# Editing an antibody Fv against a mixed helix, strand and loop surface of Hfq

This site on Hfq, a bacterial RNA-binding protein, posed a problem of mixed chemistry. Small alanines and a few larger nonpolar side chains lay among lysines and glutamates, spread over a helix, several strands and the C-terminal tail. An antibody had to cover the nonpolar patches while accommodating charges of both signs.

Target sequence: MTNKINLQDAFLEALKKAKAAVNIYLLNGVKLQGIVKDYDNFTVLLKSQEKEQLIYKHAISTIQEGEKE

Starting Fv: VH: QVQLQQSGPEVVKPGASVKMSCKASGYTFTDYVMHWVRQKPGQGLDWIGYIEINLLVTDYDEKFKGKATLTSDTSTSTAYMELSSLRSEDTAVYYCARGAYRTGNPLRMDYWGQGTLVTVSS VL: DIVMTQSPDSLAVSLGERVTMNCKSSQSVFYPIRNRDVLAWYQQKPGQSPKLLIYWGSTRASGVPDRFSGSGSGTDFTLTISSVQAEDVAVYYCQQRLDTLTFGGGTKLEIK

This is the structural model for those sequences.
């Protein structure tokens, strides 16, 4: 068995499959919103406003599902 | 009170396009997703796609890609669906339904429009 | 895609009877981020739009009578009506949204 739990991969894969709106907070305080289109070991591809942004994981502080109260 | 008011029935010929509307009221339009669902006569529910109105992101079931186009107008709180290259098998009631955004998965459809009947007669 | 299979296709019961209907998914609909199943049930009465009854597998939507309950997990789900009333004549659909969005084929409930 080679399937060890990787929390980052499990979290990103669930968001990608659900096409859930997410908030991504960068280390510099910038907040980005969008849909996780894809990801790899180093990056997250975020889609918003008809544009795709490639975000390097090392610049990310937090990823959370977007929701409003 | 949440309401989704859809445009009236359409009768069209094969090959035509139609654009139908879904006017939302009673809630903040940009806080929610709008789904579209097809129901052919005597048949079940068939998901077409959705538009995330704040992010302007759309997604479609594979069989509706190139067939359906989802847009919105936030100034009128109205979602639109355009269906192209209509055929007789596209005769159906088309619903809009609000997706509940708050739960982090905006996919349960808590309020539905009354439906727009599209009849494609050859 | 996740295929949703409902059974039975239809049933007819007497007023006041307990009814169960089933929904089976081809793979798990568990959403780990929310620790819940992304499974909803809808009621569609004749000539009307669908109405949400149950979400997250077992959470009753606002205004839905207590006689409706949802249960199950993973791939096997059940909608139960504890005491069927005349206004419950409808087709009931299950729906998942873990991967794309699919509805079951529906279960038609009739009163004898």
């Amino acid at each position: 068995m080679t399937n060890k739990i990787n929390l980052q991969d499990a979290f990103l894969e669930a968001l990608k499959k659900a096409k859930a709106a997410v908030n991504i907070y960068l280390l510099n305080g910038v907040k980005l919103q969008g849909i996780v289109k894809d990801y790899d070991n180093f990056t997250v591809l975020l889609k918003s406003q008809e544009k795709e942004q490639l975000i390097y994981k090392h610049a990310i502080s937090t990823i959370q599902e977007g929701e409003k109260e | 009170q949440v309401q989704l008011q859809q445009s009236g029935p359409e009768v069209v010929k094969p090959g035509a396009s139609v654009k139908m509307s879904c006017k939302a009221s009673g809630y903040t339009f940009t806080d929610y997703v709008m789904h579209w669902v097809r129901q052919k006569p005597g048949q079940g529910l068939d998901w077409i796609g959705y538009i995330e109105i704040n992010l302007l992101v759309t997604d479609y079931d594979e069989k509706f890609k190139g067939k359906a186009t989802l847009t919105s107008d936030t100034s009128t709180s109205t979602a639109y669906m355009e269906l192209s290259s209509l055929r007789s098998e596209d005769t159906a009631v088309y619903y809009c339904a609000r997706g509940a955004y708050r739960t982090g998965n905006p996919l349960r459809m808590d309020y539905w429009g009354q439906g727009t009947l599209v009849t494609v007669s050859s | 895609d996740i295929v949703m299979t409902q059974s039975p296709d239809s049933l007819a019961v007497s007023l006041g009877e307990r009814v169960t209907m089933n929904c089976k998914s081809s793979q798990s609909v568990f959403y780990p981020i929310r620790n819940r199943d992304v499974l909803a049930w809808y009621q569609q009465k004749p000539g009307q739009s669908p109405k949400l009854l149950i979400y997250w597998g077992s959470t009753r939507a606002s205004g839905v009578p207590d006689r409706f309950s949802g249960s199950g997990s993973g791939t096997d789900f059940t909608l139960t009506i504890s005491s069927v009333q005349a206004e419950d004549v409808a087709v009931y659909y299950c729906q998942q949204r873990l991967d794309t969005l699919t509805f079951g084929g529906g279960t038609k409930l009739e009163i004898k």

All structures and binding effects described here were predicted by computation, and none was measured. Numbering runs sequentially along each chain rather than by an antibody scheme. Every edit is in the antibody, and residues named without a heavy-chain or light-chain label belong to Hfq.

In the starting model, light-chain Tyr31, Pro32 and Ile33 of CDR-L1 covered the helix around Ala14, while light-chain Tyr31 and Arg34 made polar contacts with Glu65. CDR-H2 lay across Gln33, Gly34 and Ile35, and heavy-chain Asp59 and Asp31 paired with Lys19 and Lys68, respectively. This design served as the first lead.

## Heavy-chain L56R and light-chain L98V

With L56R and L98V, predicted affinity increased. In CDR-H2, heavy-chain Leu56 had rested against Gln49, whereas the arginine only grazed Gln49 and Glu50. Light-chain position 98 stayed marginal to Lys17 and Ala18, but its CDR-L3 neighbours engaged: light-chain Arg97 and Thr100 hydrogen-bonded to the backbones of Ala18 and Lys17, and light-chain Asp99 packed against Lys17.

Heavy-chain Asn54 lost a backbone hydrogen bond with Gln49. Better seating of CDR-L3 may have outweighed that loss, though neither edit could be credited alone. Both were kept in the new lead.

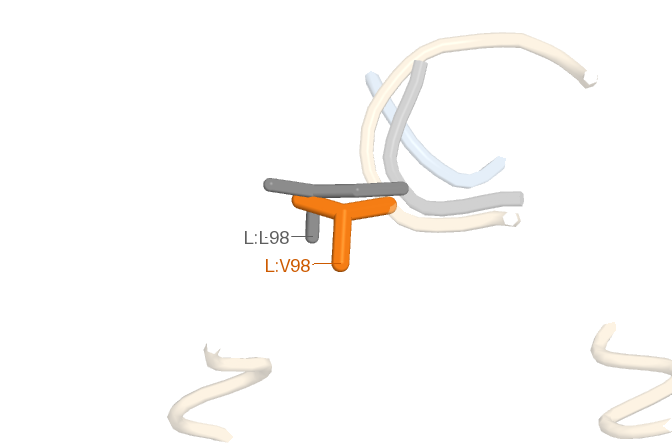
Light-chain L98V, with the old side chain gray and the new one orange; target residues, blue in these close-ups, are too distant to appear here. Dashes in these pictures mark polar contacts in a single prediction; the text goes by what most predictions agree on, which may be fewer bonds.

## Heavy-chain L107F with light-chain P32I and I33H

Combining L107F, P32I and I33H left predicted affinity about unchanged. Heavy-chain position 107 made no lasting contact with either side chain. Light-chain Ile32 reached Ala10 as well as Ala14, while light-chain His33 gave up Ala14, retained Phe11, Leu15 and Glu65, and hydrogen-bonded to the Phe11 backbone. Further hydrogen bonds appeared from the heavy chain, without net benefit. The current lead stood.

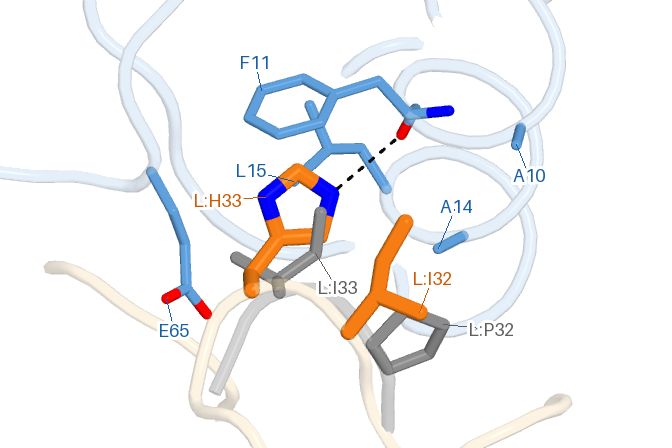
Light-chain P32I and I33H beside Ala10, Phe11, Ala14, Leu15 and Glu65.

## Light-chain Y31L and I33L

Y31L and I33L together were predicted to diminish binding. Light-chain Tyr31 had covered Ala14, Ala18 and Glu65 and hydrogen-bonded to that glutamate; leucine touched only Lys17 and Ala18. Light-chain Leu33 kept Ala14 and Leu15 but lost Phe11 and Glu65. Hydrogen bonds to the Ala18 and Lys19 backbones also disappeared. The leucines were nonpolar but apparently the wrong shape as a pair to span helix and strand, and both were dropped.

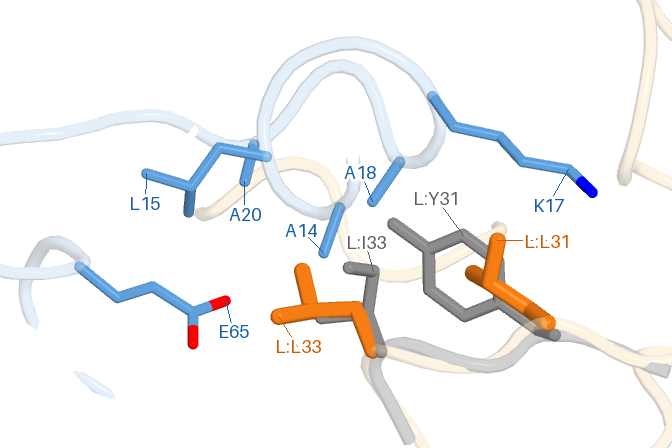
Light-chain Y31L and I33L near Ala14, Leu15, Lys17, Ala18 and Glu65, with the old binder overlaid on the new pose.

## Heavy-chain V57A with light-chain P32I and T100G

Predicted affinity rose with V57A, P32I and T100G. Heavy-chain Ala57 kept the valine's contact with Ile35 but released Lys47, and nearby heavy-chain Asp59 gained a salt bridge to Lys37. Light-chain Ile32 again extended over Ala10. Light-chain Gly100 preserved the main-chain hydrogen bond with Lys17, which needed no side chain. Less bulk may have let the loops settle closer, but the contributions were not separated. All three edits entered the current lead.

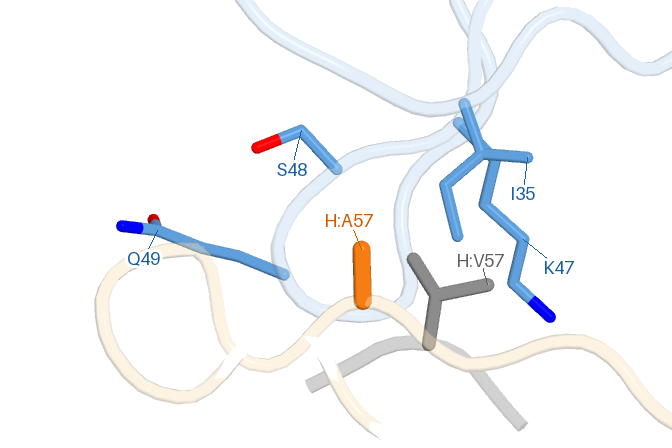
Heavy-chain V57A near Ile35, Lys47, Ser48 and Gln49.

## Heavy-chain P106Y

P106Y made no appreciable difference to predicted binding. In CDR-H3, the proline had only brushed Glu65, while the tyrosine lay against Ala21. Touching so small a side chain may have offered little reward, and the proline stayed.

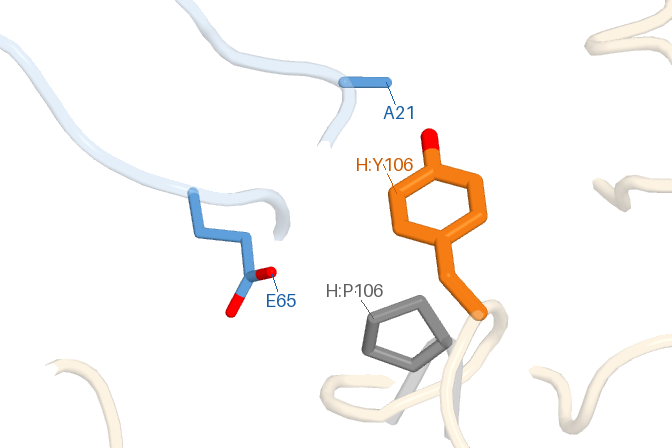
Heavy-chain P106Y with Ala21 and Glu65.

## Light-chain I32L

Predicted affinity held steady with I32L. The isoleucine had touched Ala10 and Ala14, and its isomer touched only Ala10, suggesting that this part of the helix did not demand an exact fit. The edit was not adopted.

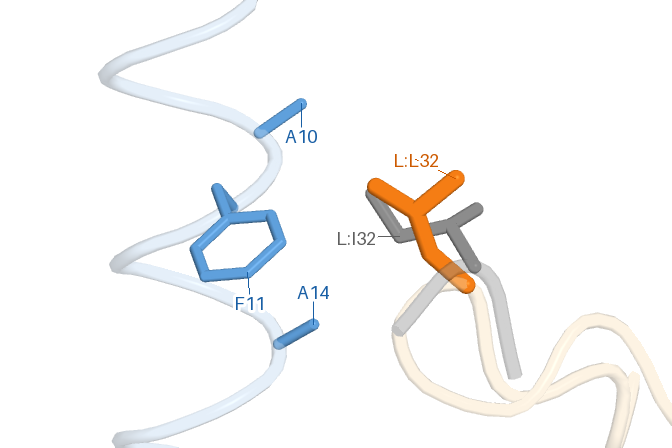
Light-chain I32L beside Ala10, Phe11 and Ala14.

## Heavy-chain G104D and light-chain I32F

The variant carrying G104D and I32F matched the current lead in predicted affinity. Heavy-chain position 104 had no persistent target contact before or after. Light-chain Phe32 added Phe11 to the two alanines, and heavy-chain Arg56 gained a main-chain bond with Glu50, but light-chain Ile33 left Glu65. These shifts may have cancelled, and neither edit was retained.

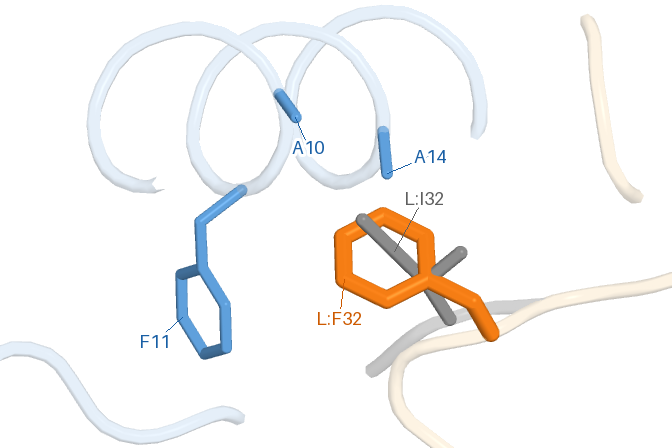
Light-chain I32F against Ala10, Phe11 and Ala14.

## Heavy-chain Y101E and N105S

Y101E and N105S were jointly predicted to boost binding. Heavy-chain Tyr101 had packed against Ala21 and Gly66, whereas the glutamate made no stable contact. Heavy-chain Asn105 had merely skimmed Glu69, but the serine sat against Glu65 and hydrogen-bonded to it. A small hydroxyl side chain suits a carboxylate, and removing the ring may have given CDR-H3 room to shift. The pair was carried forward, its individual effects unresolved.

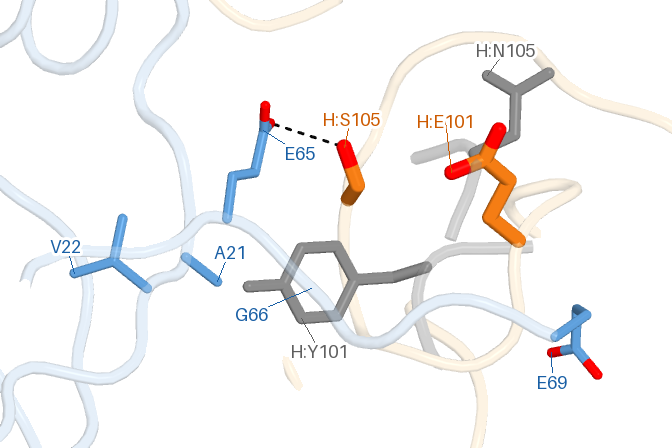
Heavy-chain Y101E and N105S near Ala21, Glu65, Gly66 and Glu69.

## Light-chain R97G

R97G increased predicted affinity. The arginine had packed against Ala18 and hydrogen-bonded to its backbone, while the glycine hardly reached it. Heavy-chain Ser105 also lost its packing against Glu65, so the contacts did not explain the gain. Possibly it helped to remove a long cationic side chain near Lys17 and Lys19, or to give CDR-L3 more backbone freedom. This variant became the current lead.

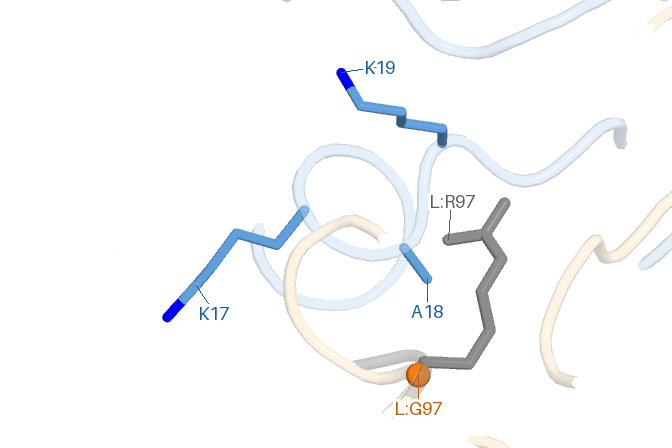
Light-chain R97G near Lys17, Ala18 and Lys19.

## Heavy-chain R56K and light-chain Y31F

With R56K and Y31F, predicted binding was essentially the same. Heavy-chain Lys56 packed against Gln49, which the arginine had only grazed. Light-chain Phe31 still covered Ala14 and Ala18 but lost both the packing and the hydrogen bond with Glu65. Unless the lysine compensated, the ring mattered more than its hydroxyl. The current lead was unchanged.

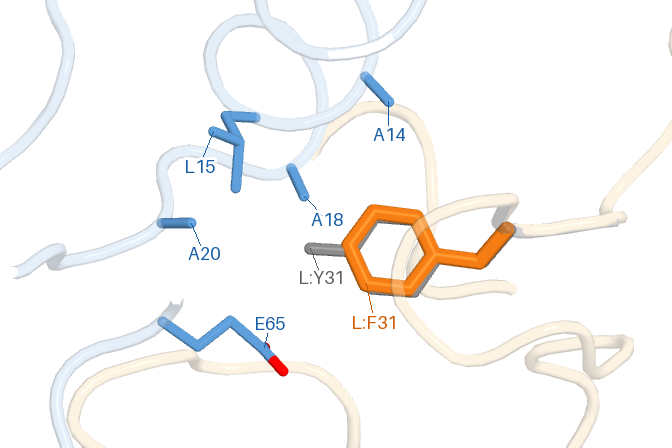
Light-chain Y31F among Ala14, Leu15, Ala18, Ala20 and Glu65.

## Heavy-chain T30Y and E52Q with light-chain Y31V

Predicted affinity fell sharply with T30Y, E52Q and Y31V. The complex could not be modelled reliably, so the new contacts were unknown. Heavy-chain Thr30 had been at the fringe of Lys68, heavy-chain Glu52 had formed a salt bridge with it, and light-chain Tyr31 had linked the helix to Glu65. Neutralizing the acid and removing the ring may have weakened separate anchors at once, although the added tyrosine could also have interfered. All three edits were discarded.

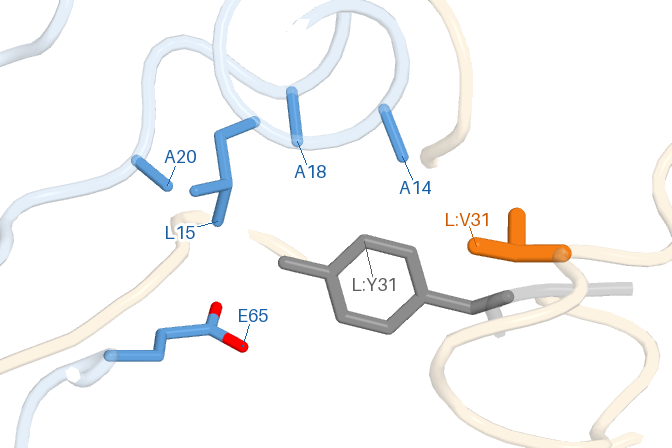
Light-chain Y31V with Ala14, Leu15, Ala18, Ala20 and Glu65.

## Light-chain I32F

On its own, I32F neither raised nor lowered predicted affinity appreciably. The ring again added Phe11 to Ala10 and Ala14, while heavy-chain Thr103 lost Glu67 and heavy-chain Gly104 lost its main-chain bond with Gly66. More coverage of the helix brought no net advantage, and the isoleucine remained.

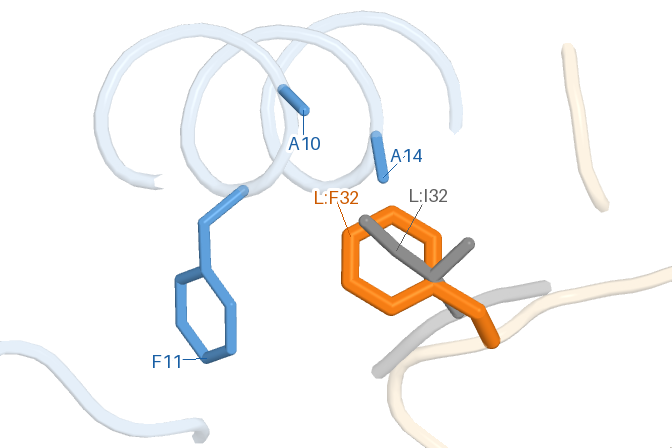
Light-chain I32F alongside Ala10, Phe11 and Ala14.

## Heavy-chain G104D

G104D alone decreased predicted affinity. The aspartate kept the glycine's main-chain bond with Gly66, packed against Ala21 and Gly66, and formed a salt bridge with Lys68. Elsewhere, however, heavy-chain Leu55 lost Gly34, heavy-chain Thr103 lost Glu67, and light-chain Ile32 lost Ala14.

The same edit had been tolerated, alongside I32F, when this position stood clear of the target. With the loop now against the tail, a side chain may have displaced the rest of the interface. The glycine was kept.

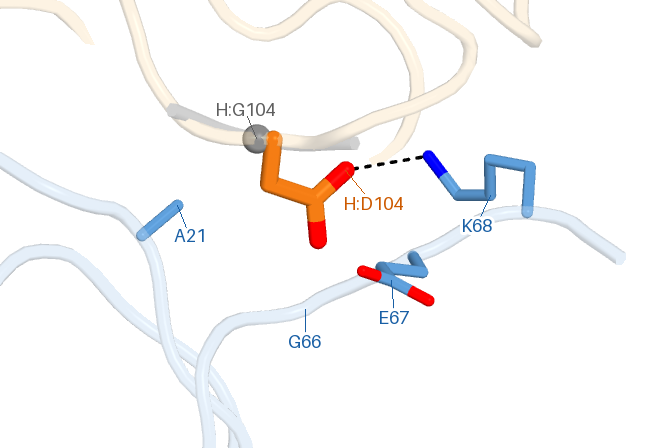
Heavy-chain G104D with Ala21, Gly66, Glu67 and Lys68.

## Light-chain I32V, I33W and V98L

I32V, I33W and V98L were predicted to diminish binding greatly. Light-chain Val32 no longer held either alanine. Light-chain Trp33 lay on Ala10 and Phe11, abandoning Ala14, Leu15 and Glu65, while light-chain Leu98 kept the valine's main-chain bond with Ala18. Heavy-chain Arg102 and Thr103 also let go of Lys68 and Glu67. The indole may have been too large for the space between helix and strand, though it was never tested alone. None of these edits was kept.

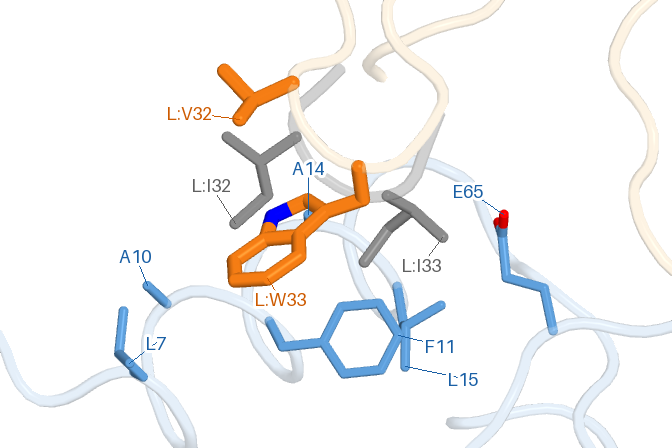
Light-chain I32V and I33W near Ala10, Phe11, Ala14, Leu15 and Glu65.

## Heavy-chain Y50F

Y50F had little effect on predicted affinity. Removing this CDR-H2 hydroxyl cost a hydrogen bond to the Lys19 backbone, but the ring stayed on Ile35 and now packed against Lys19. Heavy-chain Ser105 gained a bond to the Ala21 backbone as other heavy-chain contacts with Lys19, Gly66 and Glu67 lapsed. The hydroxyl appeared dispensable, but the current lead retained it.

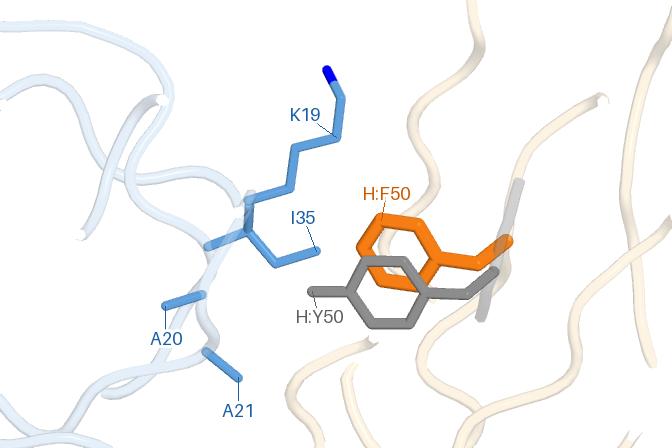
Heavy-chain Y50F beside Lys19, Ala20, Ala21 and Ile35.

## Heavy-chain A57V and light-chain Y31T

Under A57V and Y31T, predicted affinity fell. Heavy-chain Val57 touched Ser48 as well as Ile35, but heavy-chain Leu55 lost Gly34 and its main-chain bond with Gln49. Light-chain Thr31 scarcely reached Ala14 and replaced none of the tyrosine's other contacts. CDR-H3 gained contacts with Glu65 and Gly66 while losing Glu67. Crowding in CDR-H2, the missing ring or both could have been responsible, and the pair was set aside.

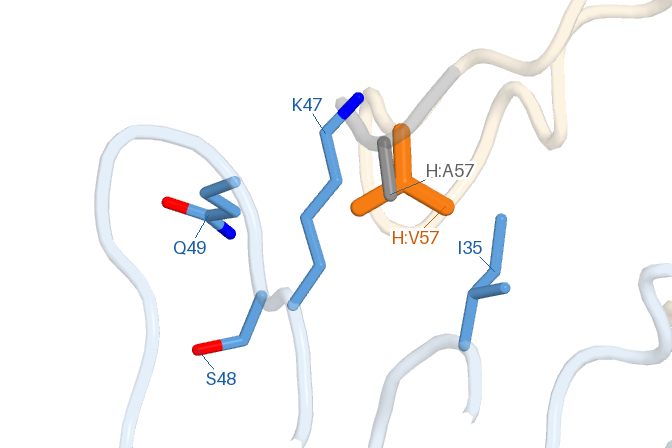
Heavy-chain A57V with Ile35, Lys47, Ser48 and Gln49.

## Heavy-chain R56N

Predicted binding stayed level with R56N. The asparagine packed against Gln49 more closely than the arginine had, while CDR-H3 traded contacts with Gly66 and Glu67 for one with Ala20. Positive charge therefore seemed unnecessary here. The edit was not carried forward.

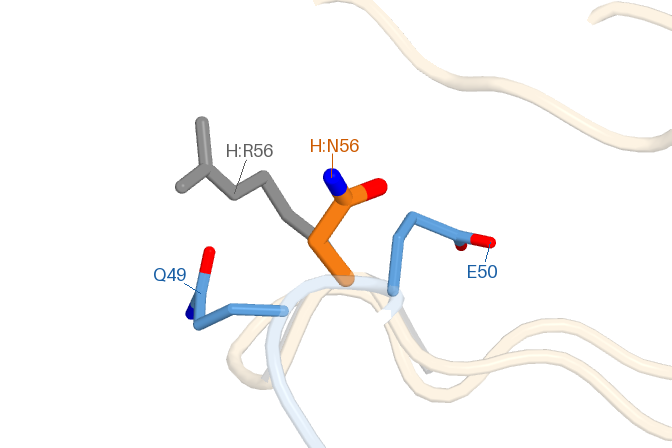
Heavy-chain R56N beside Gln49 and Glu50.

## Heavy-chain T58V

T58V left predicted affinity much as it was. The threonine had made a backbone hydrogen bond with Lys37, whereas the similarly shaped valine only skirted Ile35 and Lys37. That bond apparently contributed little, and the current lead stayed in place.

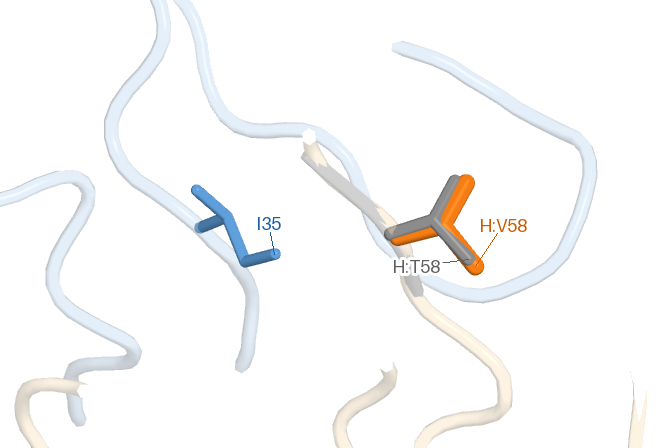
Heavy-chain T58V near Ile35.

## The final design

The best design overall was the lead established by light-chain R97G. It carried heavy-chain L56R, V57A, Y101E and N105S, and light-chain P32I, R97G, L98V and T100G. Its predicted affinity was far above that of the starting Fv, and its interface was modelled with confidence.

Final Fv: VH: QVQLQQSGPEVVKPGASVKMSCKASGYTFTDYVMHWVRQKPGQGLDWIGYIEINLRATDYDEKFKGKATLTSDTSTSTAYMELSSLRSEDTAVYYCARGAERTGSPLRMDYWGQGTLVTVSS VL: DIVMTQSPDSLAVSLGERVTMNCKSSQSVFYIIRNRDVLAWYQQKPGQSPKLLIYWGSTRASGVPDRFSGSGSGTDFTLTISSVQAEDVAVYYCQQGVDGLTFGGGTKLEIK

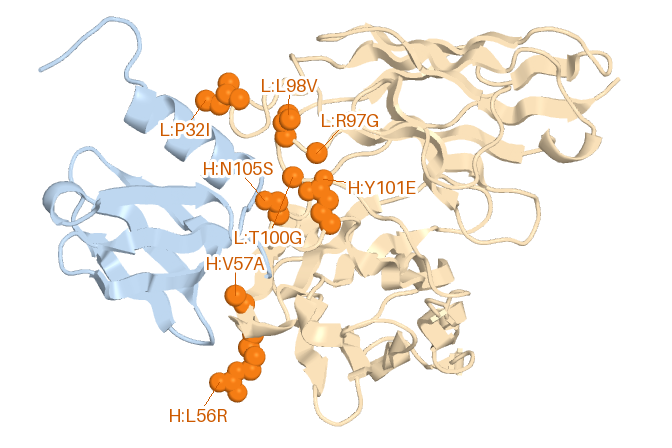
The whole final complex, with Hfq pale blue, the antibody pale orange and the side chains that differ from the start as orange spheres.

## What this target wants from a binder

On the helix, the predictions favored an aromatic ring at light-chain position 31, covering Ala14 and Ala18. Every variant with leucine, valine or threonine there lost predicted affinity, though each carried other edits. Isoleucine at light-chain position 33 spanned Phe11, Ala14, Leu15 and Glu65; histidine was tolerated in one combination, while leucine and tryptophan appeared only in variants predicted to bind more weakly. Light-chain position 32 accepted isoleucine, leucine or phenylalanine.

Across the strands, the favored arrangement placed heavy-chain Leu55 on Gln33 and Gly34, with a ring at heavy-chain position 50 and a small residue at heavy-chain position 57 against Ile35. The charges were met by heavy-chain Asp59 at Lys19 and Lys37, heavy-chain Glu52 at Lys68, and light-chain Arg34 and heavy-chain Ser105 at Glu65.

Finally, the predictions favored compact CDR3 loops making main-chain hydrogen bonds, from light-chain Val98 and Gly100 to Ala18 and Lys17, and from heavy-chain Arg102 and Gly104 to Lys68 and Gly66. They argued against arginine at light-chain position 97 and against aspartate at heavy-chain position 104 once that loop met the tail, even though each made attractive contacts of its own.